The target is a guanylate cyclase from Nostoc, or possibly one domain of it: MLSPELLAKAFPFHFAFSRNREIVQTGEVLERISPEPLVGKLIEQHFQINRPKILIDFDAISKQPRALFILEFLHNGMQLKGQMMYQPEEEVIFFLGSPWITDTTSLAPLGIKLK

The starting design is a helical minibinder of 63 residues: SEEEEKRLQQKIELVEFAMKAAKKNPSPEVSERIEKVVLRFAVEGDITLEEAKEEIRRIVRDN

The site combines a strand surface of the target, including K81, Q83, M85, Q87 and L96, with its largely hydrophobic N-terminal segment, including L2, L6, A10 and F11. The binder's first helix lies along the strands and F11, while its second helix meets the N-terminal segment. All structures and outcomes here are computed, by scoring modelled interfaces, and none is measured. Each mutant carries replacements in the binder and is compared with the template, the best design up to that point.

## Mutant 1

The combination of M19F, E32S and E44D is predicted to strengthen binding. The binder's F19 keeps the methionine's contacts with target L2, M85 and Q87 and also reaches L7, while binder K23 gains a hydrogen bond to target Q87. Positions 32 and 44 make no lasting target contact, so fuller filling of a hydrophobic patch is the likeliest explanation, though it is not isolated here. This mutant becomes the template.

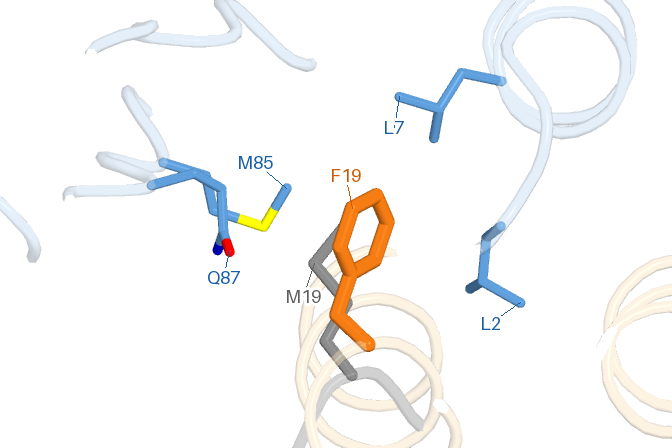
M19F beside target L2, L7, M85 and Q87, with the old side chain gray, the new one orange and target residues blue. Each close-up shows one of several predicted models, with close polar atoms joined by dashes; the text counts only contacts that most of the models share.

## Mutant 2

Together, I12L and E35P are computed to be strongly unfavorable. The mutant cannot be placed reliably on the target. In the template, I12 rests against target F11, Q83 and L96, and E35 hydrogen-bonds to target S3. Proline cannot supply those bonds and may distort the helix, while leucine changes the shape of a central contact. Either could be responsible.

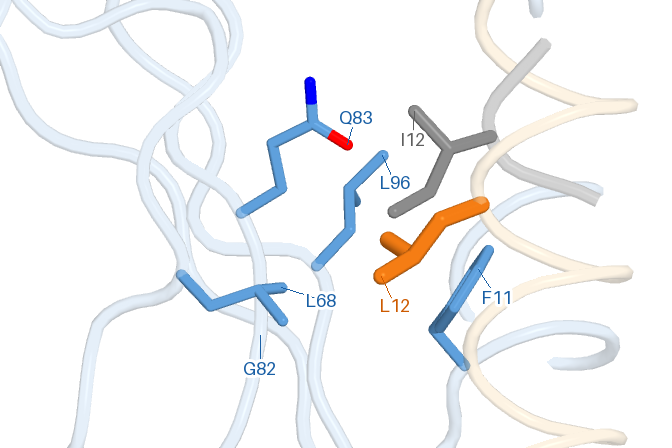
I12L with target F11, L68, G82, Q83 and L96.

## Mutant 3

E16K alone is predicted to be advantageous. The glutamate only leans against target M85, whereas lysine keeps that contact and hydrogen-bonds to target Q83 and the backbone of P65. A long side chain ending in a donor appears to suit these acceptors. Binder K23 also gains a salt bridge to target E90, and K16 is carried forward.

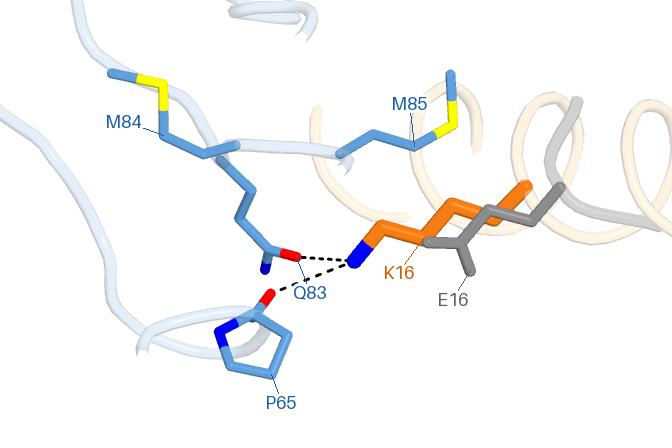
E16K with target P65, Q83, M84 and M85.

## Mutant 4

With E5K, L8N and A18I, the design is far inferior by the score. No dependable bound arrangement emerges. The template's E5 forms a salt bridge with target K81, which lysine would be expected to repel. Asparagine removes a hydrophobic side chain beside the same K81, and isoleucine adds bulk near target L2. Their separate effects are unknown.

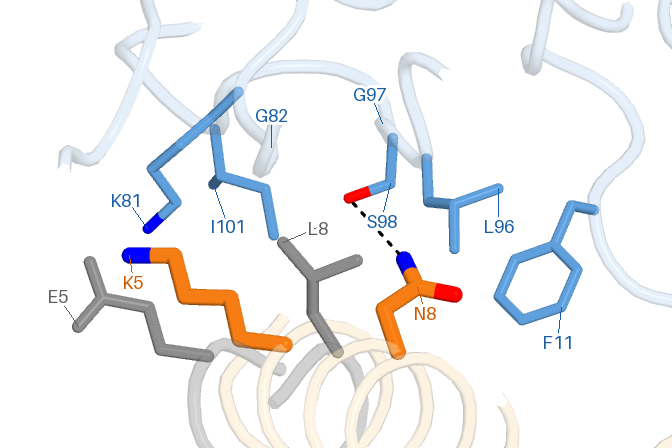
L8N and E5K amid target F11, K81, L96 and S98.

## Mutant 5

The pair S31D and K53I is computed to be favorable. Position 31 trades a hydrogen bond to the backbone of target M1 for contact with L2, and binder F19 now reaches M1. Position 53, in the third helix, has no persistent contact with the target. These small shifts do not clearly explain the gain. Both replacements enter the template.

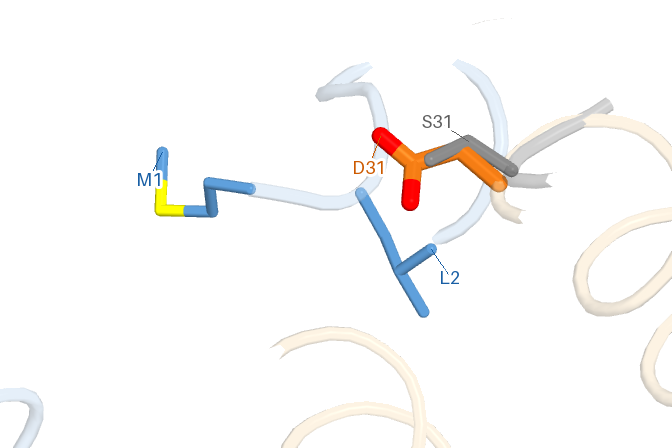
S31D next to target M1 and L2.

## Mutant 6

The mutant carrying E5D, Q9F and A21S is superior by the score. Where glutamine has no steady partner, the binder's F9 lies against target L68 and Q83. D5 preserves the salt bridge to target K81, and S21 stays out of the interface. The added surface covered by the ring plausibly accounts for the improvement, although the replacements act together. All three are retained.

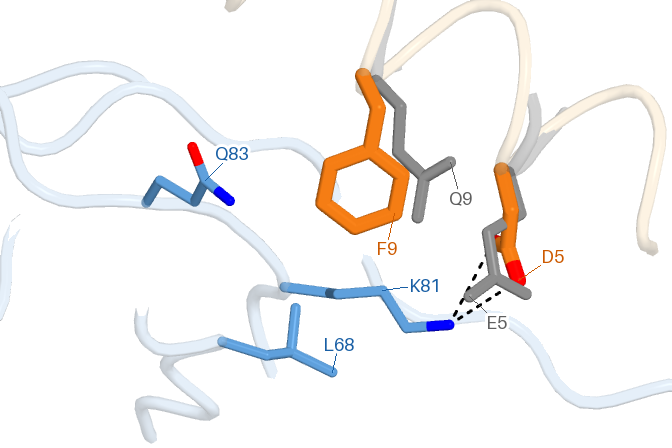
Q9F and E5D with target L68, K81 and Q83.

## Mutant 7

K23R with E35Q is predicted to weaken binding. Arginine keeps the lysine's links to target Q87, E89 and E90, and glutamine keeps the glutamate's hydrogen bonds to target S3, so the contacts do not explain the loss. One possibility is that a charged carboxylate accepts those bonds better than a neutral amide.

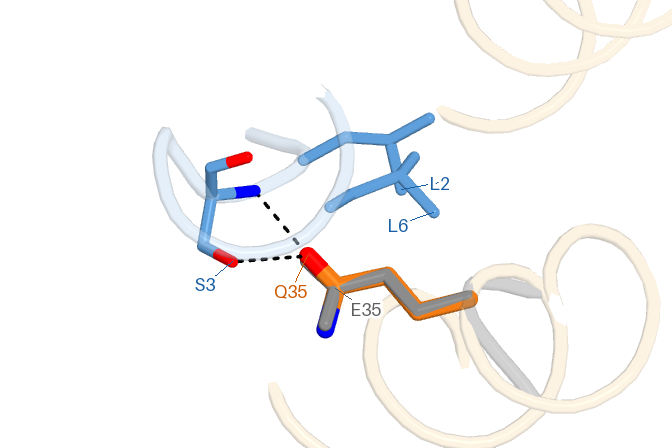
E35Q with target L2, S3 and L6.

## Mutant 8

F19N, A22E and E35V together are predicted to be severely damaging. N19 hydrogen-bonds to target Q87 but loses the ring's contacts with M1, L7 and F94, and V35 cannot hydrogen-bond to target S3. E22 gains a bond to the backbone of target M1. The new polar contacts seem a poor exchange for what both helices give up.

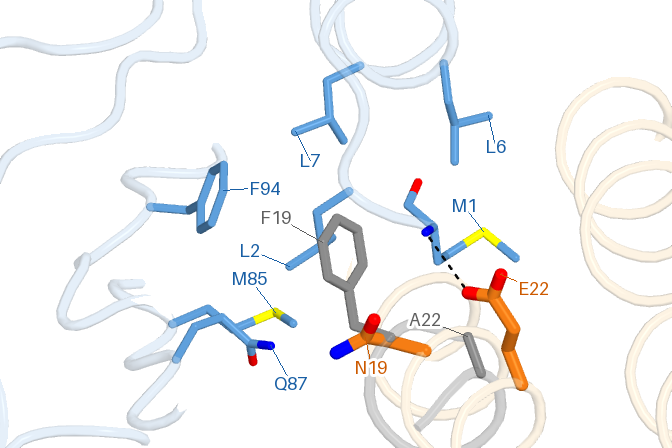
F19N and A22E with target M1, L2, L7, M85, Q87 and F94.

## Mutant 9

Combining K23E and V38F is computed to be unfavorable. The charge reversal removes the bonds to target Q87, E89 and E90 and sets a carboxylate close to E89. F38 extends from target L6 to A10 and F11, but any benefit is outweighed, probably by the mismatch of charges.

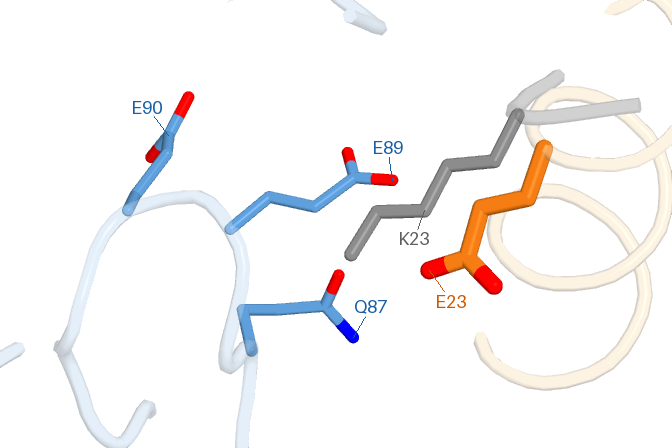
K23E facing target Q87, E89 and E90.

## Mutant 10

Introducing L8Y, K11Y and I12F is predicted to weaken binding greatly. The modelling yields no trustworthy complex. In the template, all three binder residues touch target F11, and K11 also hydrogen-bonds to the backbone of target A10. Aromatic rings at all these positions may crowd a closely fitted region.

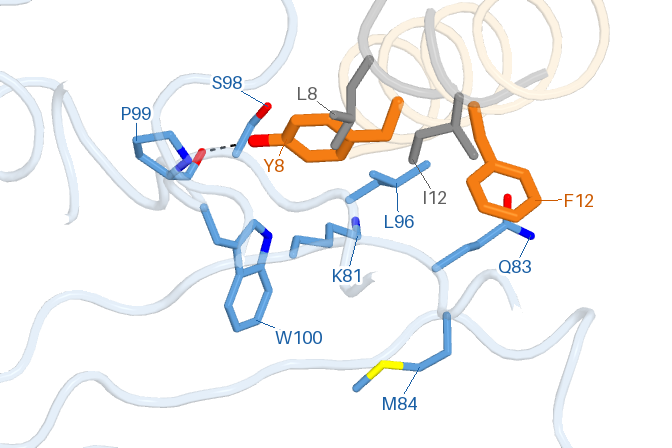
L8Y and I12F with target K81, Q83, L96, S98 and W100.

## Mutant 11

The set S1N, L8M and F9D is inferior by the score. Position 1 is out of contact before and after. M8 stays on target F11 but exchanges K81 and G97 for S98, and D9 loses the ring's hold on target L68 and Q83. Uncovering that surface is a likely cost, although methionine may contribute.

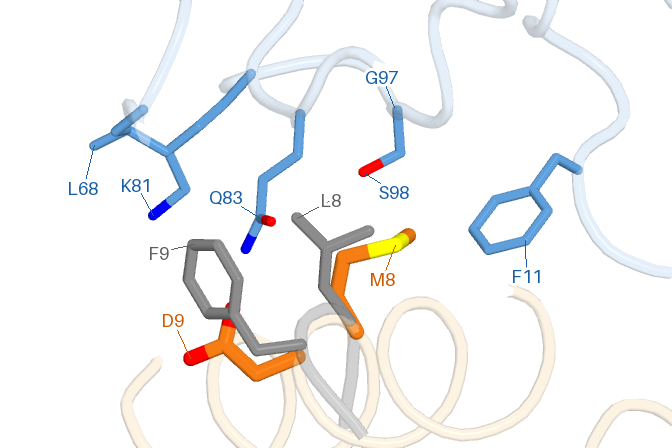
L8M and F9D with target F11, L68, K81, Q83, G97 and S98.

## Mutant 12

D5S, E35M and V38M are jointly computed to be highly unfavorable. The salt bridge to target K81 becomes a simple hydrogen bond. M35 retains target L6 but loses L2 and the bonds to S3, while M38 leaves L6 and only grazes L2. The second helix thus appears to lose much of its grip on the N-terminal segment.

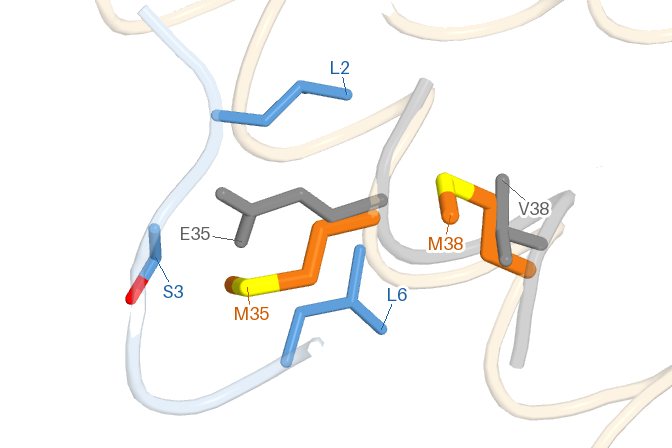
E35M and V38M near target L2, S3 and L6.

## Mutant 13

The single replacement L39N is predicted to be damaging. Leucine sits against target L6 and K9, whereas asparagine scarcely reaches either. Lysine has a long hydrocarbon stem beneath its charge, so both neighbors can offer nonpolar surface, which a short amide probably covers poorly.

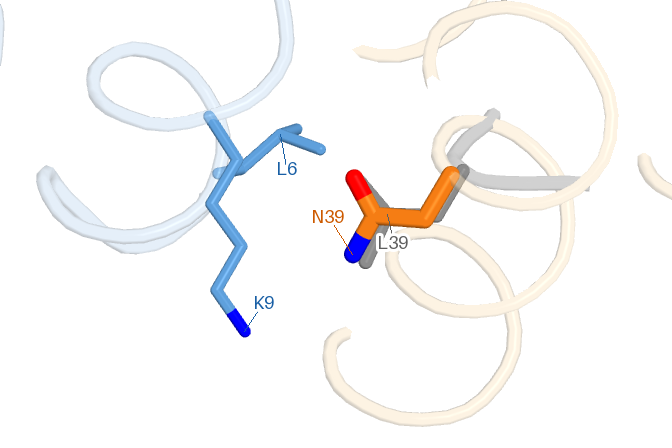
L39N beside target L6 and K9.

## Mutant 14

F9Q, K16E and D31S, which restore the starting residues, are predicted to weaken binding. Q9 hydrogen-bonds to target Q83 but lets go of L68. E16 forms a salt bridge with target R66 in place of the bonds to P65 and Q83, and S31 only brushes target M1 and L2. A new salt bridge therefore does not guarantee a better design.

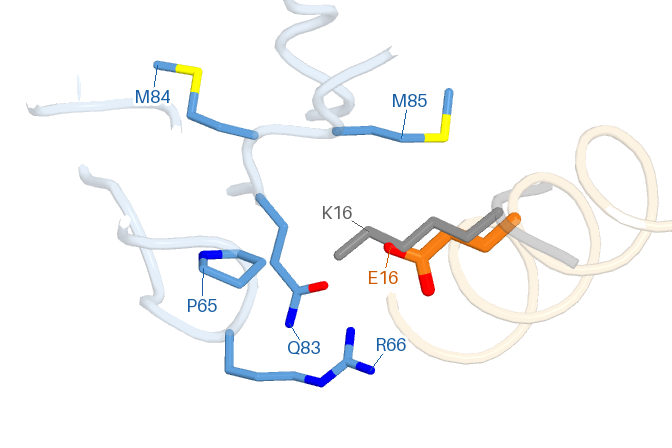
K16E with target P65, R66, Q83 and M85.

## Mutant 15

The pairing of F9L and K23S is computed to be unfavorable. Leucine, though hydrophobic, makes only marginal contact with target L68 and Q83, and serine loses the links to target Q87, E89 and E90. Both positions seem to need reach as well as suitable chemistry, but the loss cannot be divided between them.

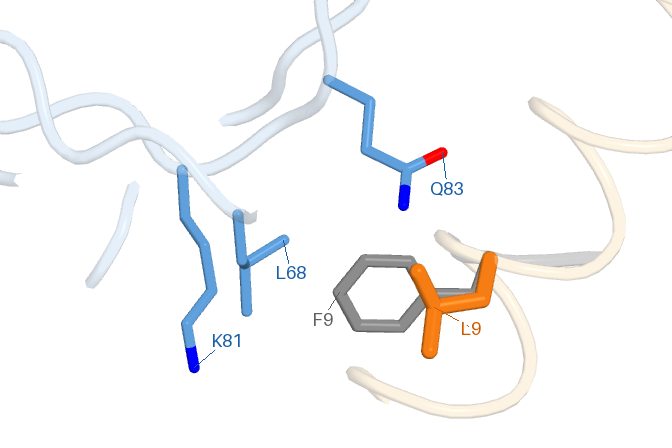
F9L with target L68, K81 and Q83.

## Mutant 16

V15T is predicted to be tolerated, with essentially no change. Threonine has nearly the shape of valine and keeps its contacts with target F11, M85 and L96, which suggests that shape matters more here than strict hydrophobicity. The template keeps valine.

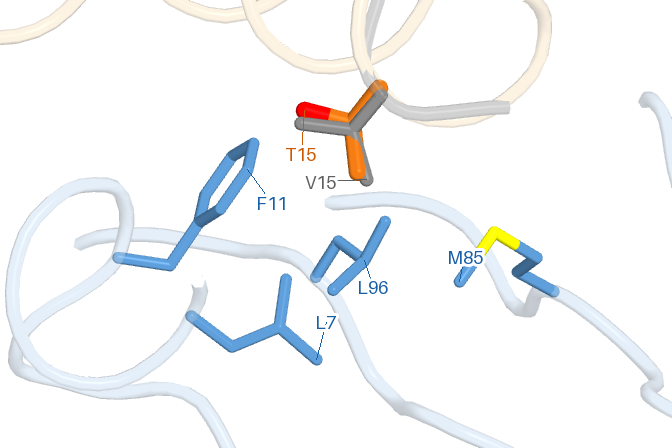
V15T among target L7, F11, M85 and L96.

## Mutant 17

F9V with E35K is far inferior by the score. V9 hardly meets target L68 and loses Q83. K35 finds a salt bridge with the target's E5 and still touches L6, but gives up L2 and the hydrogen bonds to S3. Lysine cannot accept those bonds, and its new ion pair apparently fails to offset the combined losses.

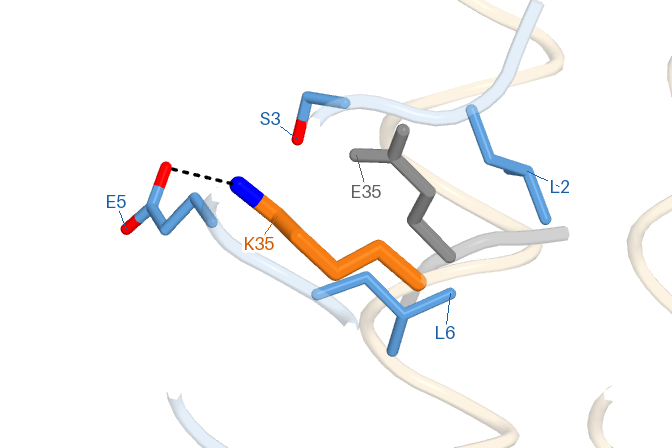
E35K with target L2, S3, E5 and L6.

## Mutant 18

Taken together, D5E, I12F and D31S are predicted to be very damaging. E5 keeps the salt bridge to target K81, and S31 bonds to the backbone of target M1. F12 adds target L68 to the isoleucine's contacts, but binder L8, F9 and V15 lose target G97, Q83 and L96, respectively. Since E5 and S31 both occur in earlier templates, the ring is the main suspect, perhaps wedging its neighbors away from the strands.

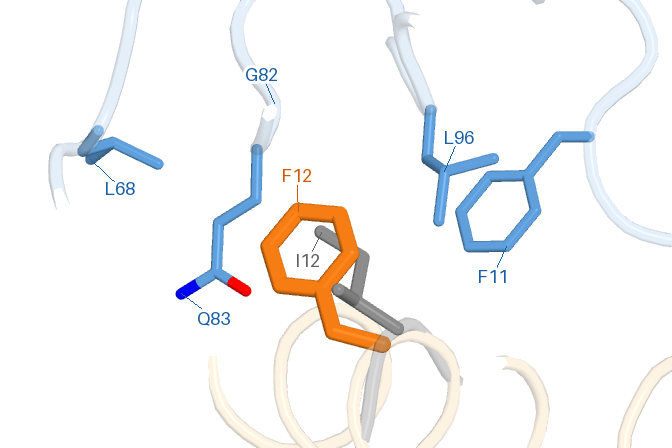
I12F with target F11, L68, G82, Q83 and L96.

## Mutant 19

On its own, F19L is computed to be unfavorable. Leucine still meets target M1, L2 and M85 but loses L7, Q87 and F94, and several other contacts along the first helix lapse. Like methionine and asparagine, it covers less of this patch than phenylalanine, which supports a preference for the broad ring.

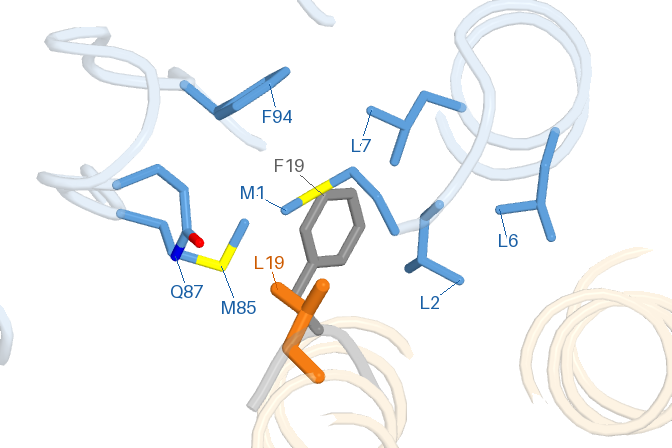
F19L with target M1, L2, L7, M85, Q87 and F94.

## The final design

Mutant 6 is the best design overall. It carries E5D, Q9F, E16K, M19F, A21S, S31D, E32S, E44D and K53I, has a confidently modelled interface, and is far superior to the starting design by the score.

Its sequence is: SEEEDKRLFQKIELVKFAFKSAKKNPSPEVDSRIEKVVLRFAVDGDITLEEAIEEIRRIVRDN

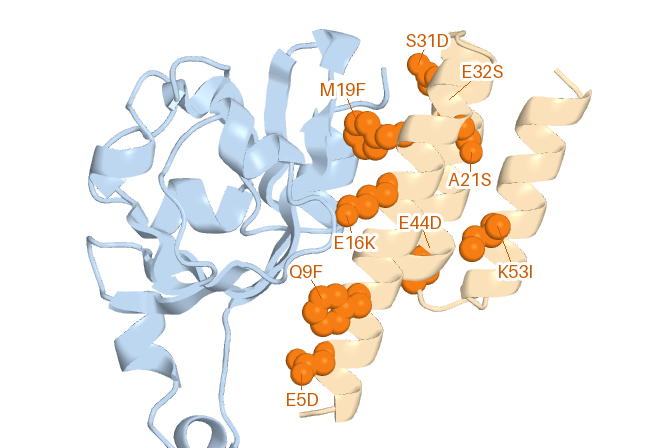
The final complex, with the target pale blue, the binder pale orange and side chains that differ from the start as orange spheres.

The predictions favor a first helix with a closely fitted nonpolar face. Binder position 19 prefers phenylalanine, which spans the target's N-terminal segment and strands. Phenylalanine also appears best at position 9, against target L68 and Q83. Near target F11, the favored designs keep L8, K11 and I12, and position 15 accepts either valine or threonine.

Around this face, the predictions favor lysine at binder position 16 for target Q83 and the P65 backbone, an acid at position 5 for target K81, and lysine at position 23 for target Q87, E89 and E90. On the second helix, they favor glutamate at position 35 to accept hydrogen bonds from target S3, with V38 and L39 covering target L6. Every mutant that changes E35 fares worse, although each also carries another replacement.

Single replacements give the clearest evidence, at binder positions 15, 16, 19 and 39, and the other preferences are inferred from combinations. The predictions argue against aromatic bulk at position 12, smaller side chains at 9 and 19, a short polar residue at 39, and charges that match the neighboring target residues at 5 and 23.